# A minibinder against a DUF2147 domain-containing protein

The binder covered a patch of β-strands, their adjoining loops and a short helix on a DUF2147 domain-containing protein from Pseudomonadota. This surface mixed hydrophobic side chains with charged ones, notably arginines. No binder here was made or assayed, and all structures and binding effects are predictions.

Target sequence: MTRLLPKLLLLMLSAMIALPGHAENELAGYWQHESDPVWIEMQPEADQGVMLRNDNRPDRVGFLVVTDLEASEDPNAWSAQVFAARLGEYRKADITLSSDDRMVFTVKVGFMRRSVEWRRVSEVPPAPNDA

Starting binder, with three helices and a C-terminal tail: SADDEELEALLDEIARVSGMMEEAEERLADPNASEAERRRLRRLMRRLRREQARLKRRFERIMRRFRRKGLSTKLVDGLIDQ

Modelled complex:
């Protein structure tokens, strides 16, 4: 009887160690652009991010906004290629989690650095024309 | 406006030169590139760095003019729009 009690405690401690925030897919999920009507899904297991909704460019749904996504030694940082629509090309980017619900793309364009911020959302609302 | 068109054209040139520099860097990193190709790419990189320096000075002048005129610089923020 006393031997079973320590084993149960170890199982409960193991379950507690697996708390939220230790998931490998913290980048994974749905993200809304801070100001534009754009939603993407980050898929780190597939090394990509896909556009799920863009009300200004609905023709872009399904486009790979992020490619070649790679984890770094920093668990809150990745490198990737991010499509810059105005430039018409993919550019090297740093992707960082500044908090559990804030993601930042940073792109160097020559002597400038430009950033795009995203907020985590639980779901992507359907576009008005899809509803 | 003419000021906005000038800024847009400059941003396009900055993006073009930066893209050429990134491509040249990738090709220089290729272990299979011949020495002749490496020399050509190094010469290209020197030219592109000079061009980038000229574009940076031009950008600084335009930004001072926009600030003096109270013009919006939102075009710079949209450079990497999705």

Each candidate carried replacements in the binder and was compared with the template, the best design up to that point.

## 1. S18->Y + Q52->E

Predicted affinity decreased sharply with S18->Y + Q52->E. In helix 1, S18 had hydrogen-bonded to target R91 and touched target V109, while Q52 in helix 2 lay against target G110. The candidate could not be placed reliably. Either the ring's bulk or the new charge may have been responsible.

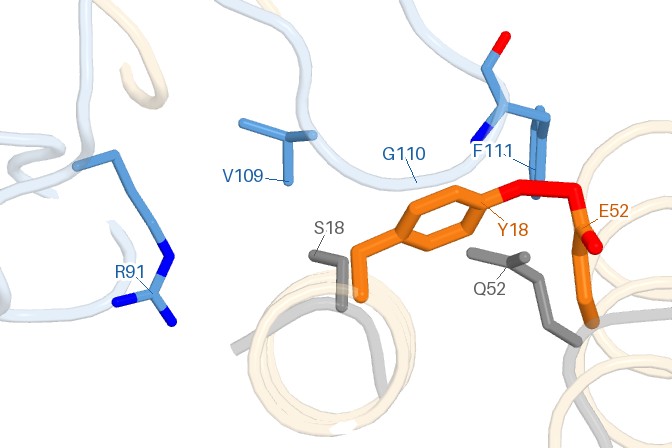
S18->Y + Q52->E near target R91, V109, G110 and F111, with old side chains gray, new ones orange and target residues blue. Throughout, dashed lines are the polar contacts of just the one model drawn; the text counts only contacts that most of the models share.

## 2. D81->M

D81->M was predicted to be harmful. In the tail, D81 had made a backbone-to-backbone hydrogen bond with target A85, despite sitting near the like charge of target D36. Methionine settled against target H33 and V116 instead, and binder L79 left target L87 and V109. Displacing the tail probably cost more than removing the repulsion gained.

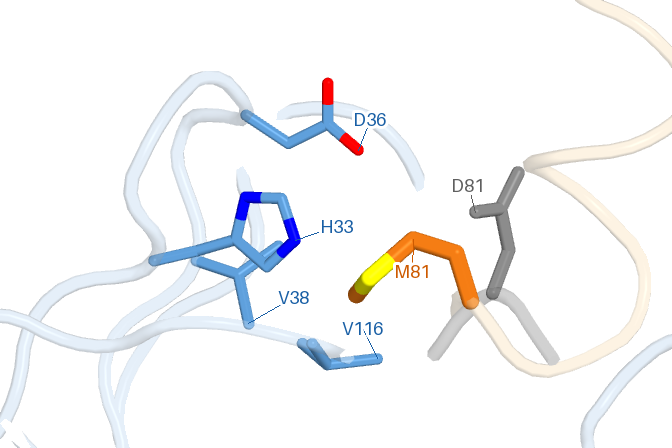
D81->M with target H33, D36, V38 and V116.

## 3. D81->G

D81->G was predicted to be very harmful, and no dependable binding mode emerged. Glycine also removed the charge near target D36, but its flexibility may have loosened the backbone that paired with target A85.

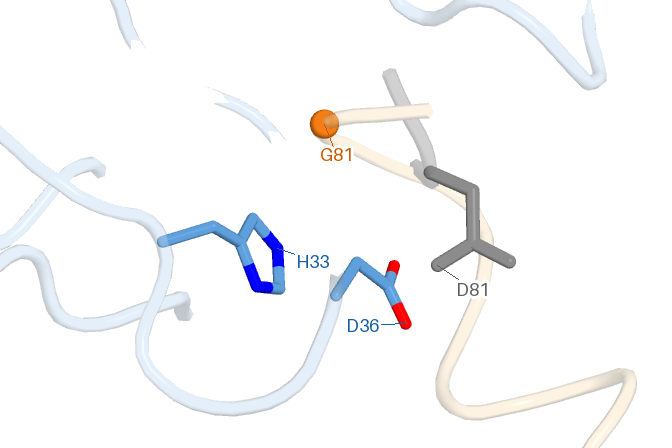
D81->G beside target H33 and D36.

## 4. K56->E + V76->A

The pair K56->E + V76->A brought a large decrease in predicted affinity. K56 in helix 2 had rested on target F111, and the backbone of V76 in helix 3 had hydrogen-bonded to target R114. Alanine could in principle keep that bond, but the complex was too uncertain to separate the charge reversal from the loss of bulk.

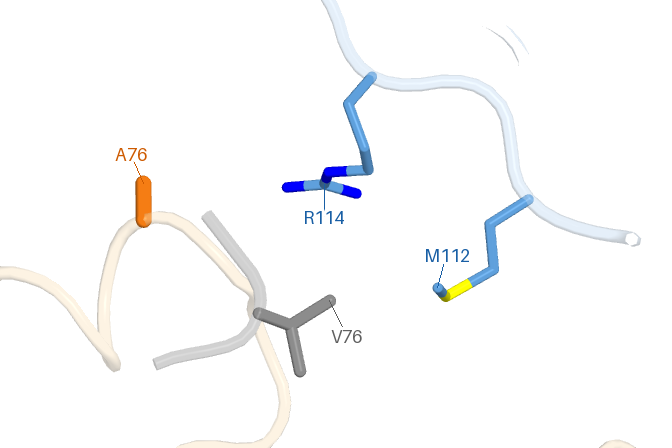
V76->A near target M112 and R114, with the candidate overlaid on the template's pose.

## 5. E22->D + Q82->G

Predicted affinity decreased steeply with E22->D + Q82->G, leaving no trustworthy pose. E22 in helix 1 had only grazed target R91 and K108. The terminal Q82 had contacted target V65 and W118 and hydrogen-bonded with target R60 and F83. Stripping its side chain seemed the likelier cause, though neither replacement was tried alone.

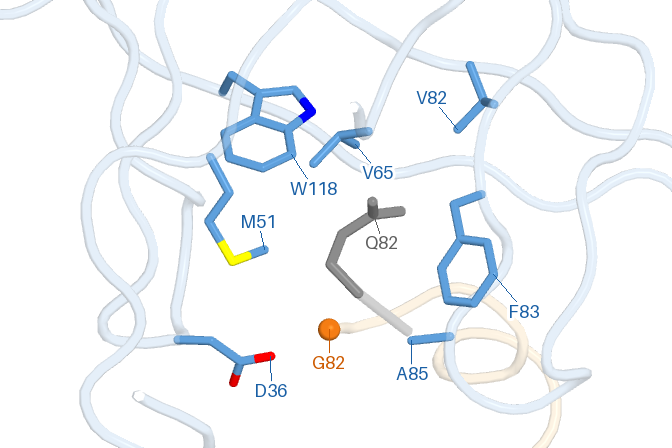
Q82->G among target D36, M51, V65, V82, F83, A85 and W118.

## 6. A15->R

A15->R was predicted to be strongly harmful. This helix 1 alanine had nestled against target L87, its backbone hydrogen-bonded to target R91. The candidate had no well-defined placement, plausibly because a long cationic side chain fitted poorly in a close contact flanked by target arginines.

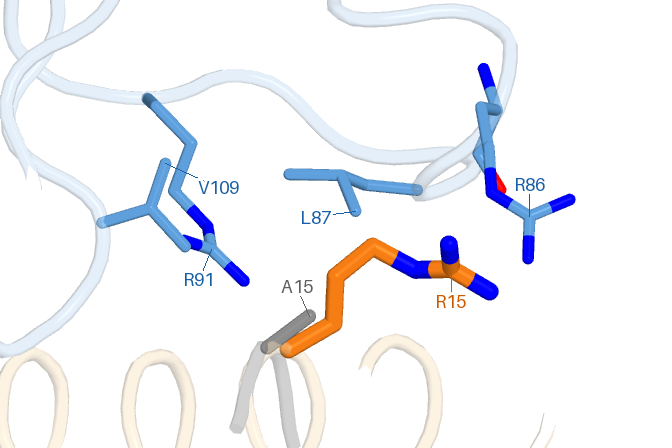
A15->R near target R86, L87, R91 and V109, with the candidate overlaid on the template's pose.

## 7. K56->Y

With K56->Y, predicted affinity decreased greatly. Lysine had lain against target F111, where its flexible chain and positive charge could both suit an aromatic ring. Tyrosine offered neither feature, and the binder's position became uncertain.

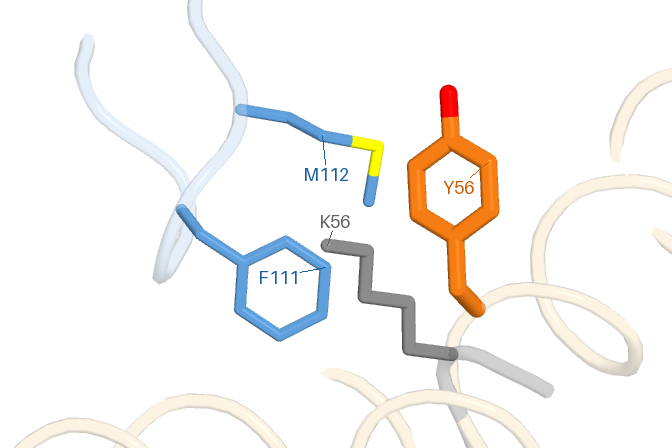
K56->Y beside target F111 and M112.

## 8. I80->M

I80->M was predicted to be harmful. The tail's I80 had fitted against target A84, V107, R114, S115 and V116. Methionine lost A84 and S115, binder L79 lost its hydrophobic contacts, and binder D81 lost its bond to target A85. Despite new contacts along helix 1, the longer, unbranched side chain apparently unseated the tail.

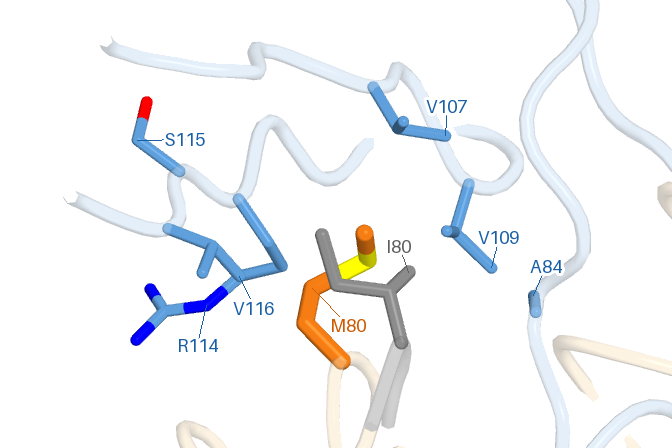
I80->M among target A84, V107, V109, R114, S115 and V116.

## 9. G78->R + Q82->P

G78->R + Q82->P was predicted to be helpful, and the candidate became the template. G78 in helix 3 had only brushed target R86, whereas arginine formed a salt bridge with target D36, possibly offsetting the repulsion from binder D81. Proline gave up glutamine's hydrogen bonds but stayed against target V65 and W118, perhaps stiffening the tail. The credit could not be divided between them.

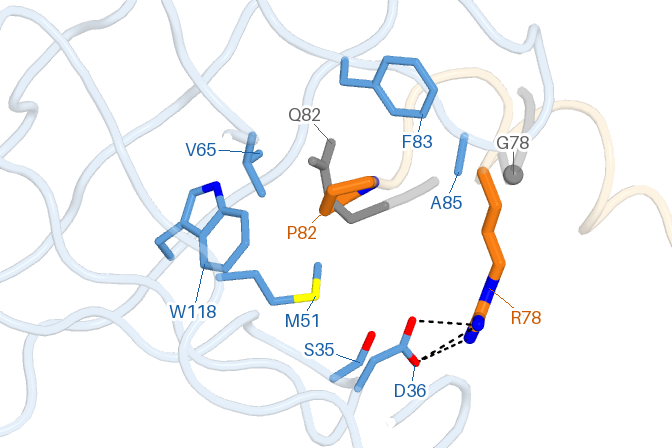
G78->R + Q82->P with target S35, D36, M51, V65, F83, A85 and W118.

## 10. F59->I

F59->I was predicted to be harmless, with no clear gain, so the template stayed. F59 in helix 2 had leaned on target F111 and M112, but isoleucine made no lasting target contact. The binder shifted, and helix 1 traded contacts with target F111 and R91 for new ones with target R86, which may have compensated.

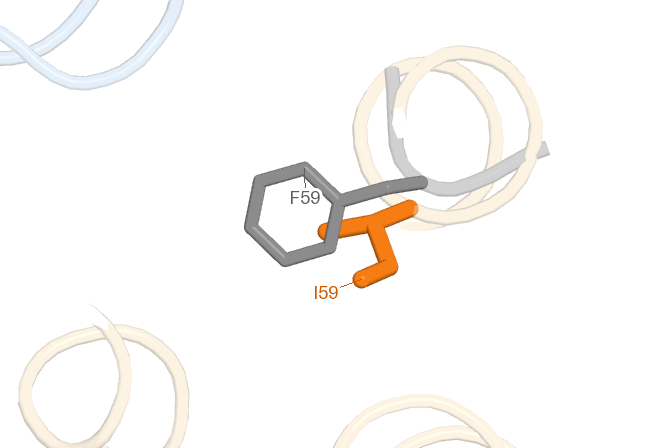
F59->I, with the template overlaid on the new pose and no target residue close enough to draw.

## 11. Q52->F

Predicted affinity decreased substantially with Q52->F. Phenylalanine kept glutamine's contact with target G110 and added target F111. Elsewhere, binder E8 and L11 gained contacts, while S18 lost target V109. These changes did not explain so large a decrease.

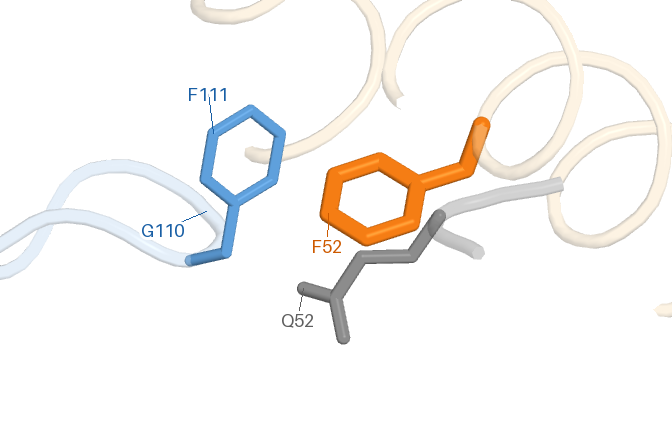
Q52->F beside target G110 and F111.

## 12. F59->D

F59->D was predicted to be severely harmful, with no convincing complex. Since isoleucine had been tolerated, losing the ring was probably not the whole cause. A carboxylate may have been costly beside hydrophobic target F111 and M112, or may have weakened helix 2.

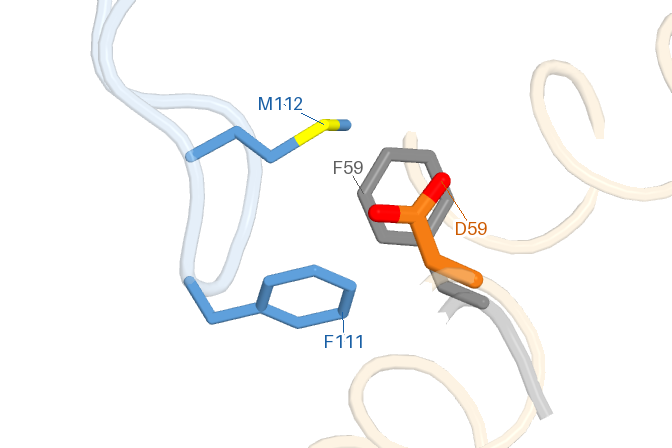
F59->D near target F111 and M112, with the candidate overlaid on the template's pose.

## 13. R16->E + I80->L

R16->E + I80->L decreased predicted affinity. Position 16 in helix 1 stayed at the fringe of target R91. Leucine kept most of isoleucine's contacts but, like methionine, lost target A84. Binder P82 also left target W118, and binder E26 lost a salt bridge with target K92. Leucine's shape was a plausible cause, although the charge reversal could have contributed.

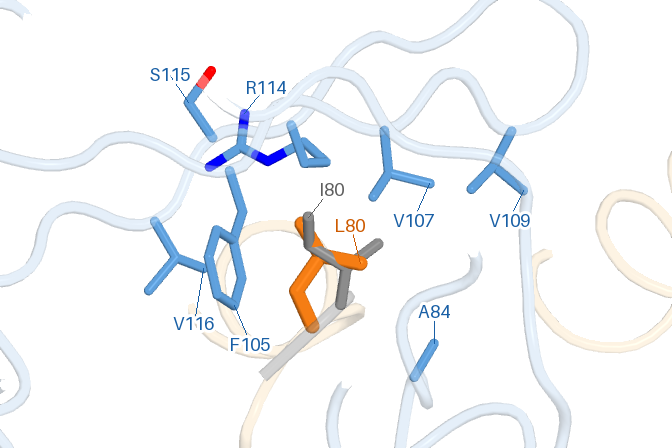
I80->L among target A84, F105, V107, V109, R114, S115 and V116.

## 14. I80->V

I80->V increased predicted affinity and was carried into the template. Valine no longer reached target S115 or V116 but held target A84, V107 and R114. Like isoleucine, it branches at the β-carbon and favors an extended backbone. That shape, in a smaller size, may have seated the tail more comfortably.

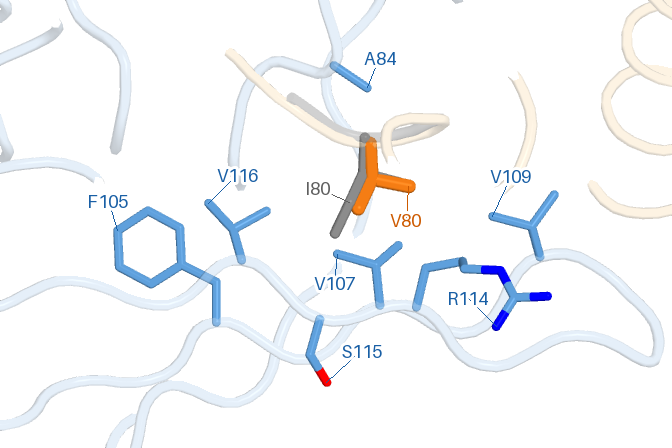
I80->V among target A84, F105, V107, V109, R114, S115 and V116.

## 15. K56->M

K56->M was predicted to be highly harmful, and the binding mode was unresolved. Methionine resembles lysine's long, flexible chain but has no charge. Every replacement here had removed the positive charge, suggesting that it mattered, either against the ring of target F111 or within the binder.

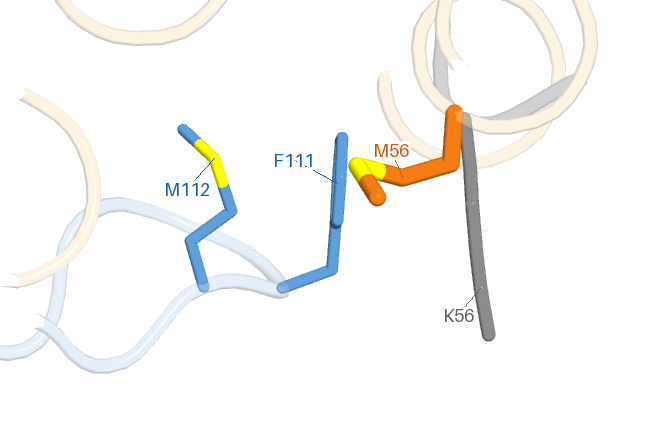
K56->M near target F111 and M112, with the candidate overlaid on the template's pose.

## 16. P82->W

Predicted affinity decreased with P82->W. Tryptophan kept proline's contacts with target V65 and W118, spread onto target H33, M51, V82, F83, F105 and V116, and added hydrogen bonds with target N54 and F83. The richer contacts did not account for the outcome, though losing proline's rigidity may have mattered.

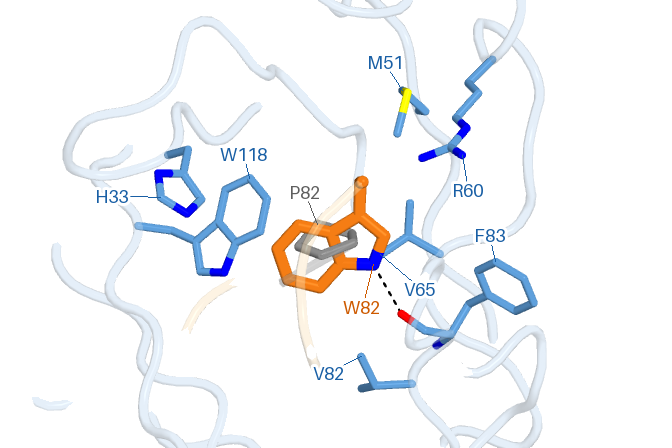
P82->W among target H33, M51, R60, V65, V82, F83 and W118.

## 17. D12->L

D12->L was predicted to be helpful and entered the template. In helix 1, aspartate had formed a salt bridge with target R86, while leucine only skimmed target R86 and L87. Binder S18 switched its hydrogen bond from target R91 to the backbone of target G110, and binder Q52 reached target F111. The benefit may have been indirect, as leucine favors a helix more than aspartate does.

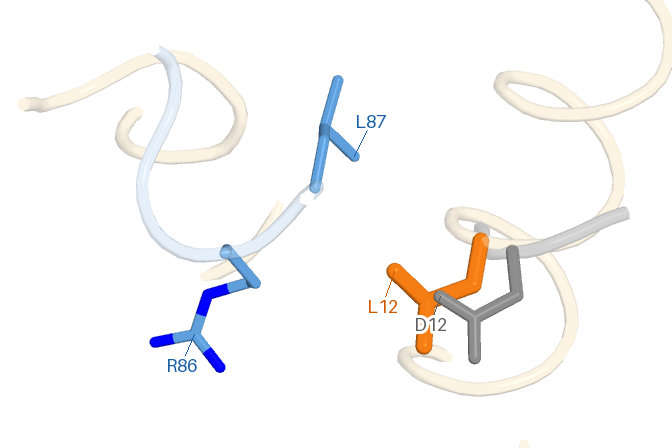
D12->L beside target R86 and L87.

## 18. A36->E

A36->E was predicted to be harmless but no improvement, and was not retained. Neither residue at this helix 2 position made a persistent target contact, consistent with a site away from the interface.

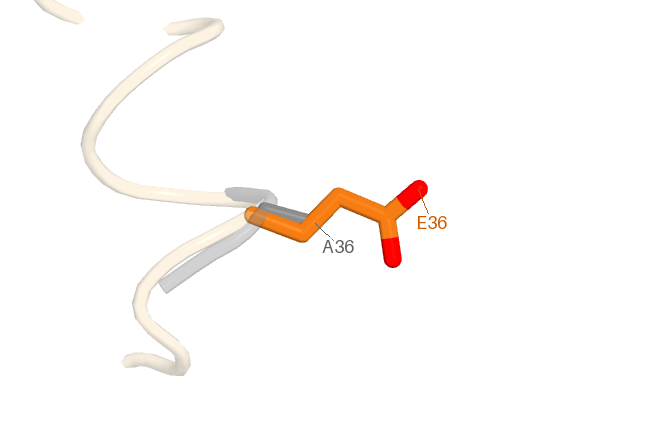
A36->E, with the template overlaid on the new pose and no target residue close enough to draw.

## 19. E8->R

E8->R was predicted to be harmful. E8 in helix 1 had formed a salt bridge with target R86, whereas arginine hydrogen-bonded to that residue's backbone. Helix 1 gained other contacts, but binder D81 lost its bond to target A85. With D12 already replaced, E8 may have been an important remaining partner for the charge of target R86.

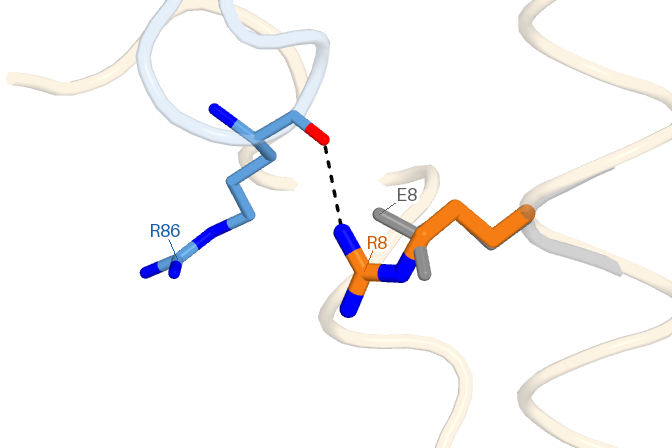
E8->R beside target R86, with the template overlaid on the new pose.

## The resulting design

The best design carried D12->L + G78->R + I80->V + Q82->P. Its interface was modelled with confidence, and its predicted affinity was far above that of the starting binder.

Final sequence: SADDEELEALLLEIARVSGMMEEAEERLADPNASEAERRRLRRLMRRLRREQARLKRRFERIMRRFRRKGLSTKLVDRLVDP

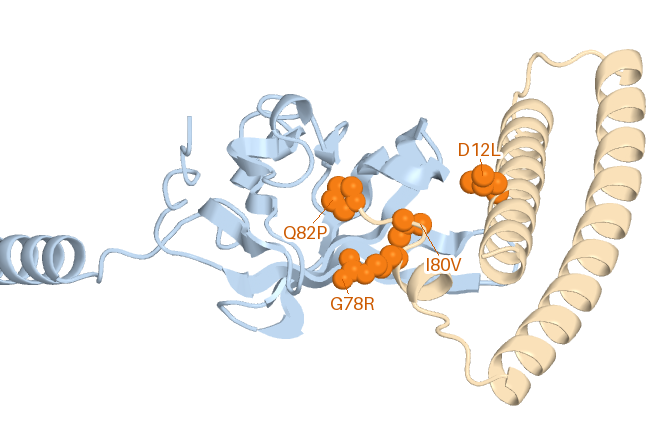
The whole final complex, with the target pale blue, the binder pale orange and side chains that differ from the start as orange spheres.

## What the predictions favored

Along the binder's tail, the predictions favored L79 against target L87 and V109, a small β-branched residue at 80 against target A84 and V107, and D81 pairing its backbone with target A85. R78 facing target D36 and P82 against target V65 and W118 were favored as a pair. Methionine at 80 or 81, glycine at 81 and tryptophan at 82 were disfavored.

Helix 1 fared best with an acid at 8 for target R86, alanine rather than arginine at 15 against target L87, and leucine rather than aspartate at 12. Around target F111, helix 2 fared best with glutamine at 52, lysine at 56 and a hydrophobic residue at 59. The changes to avoid there were phenylalanine at 52, loss of the positive charge at 56 and aspartate at 59. Across the interface, added contacts alone were a poor guide to predicted affinity.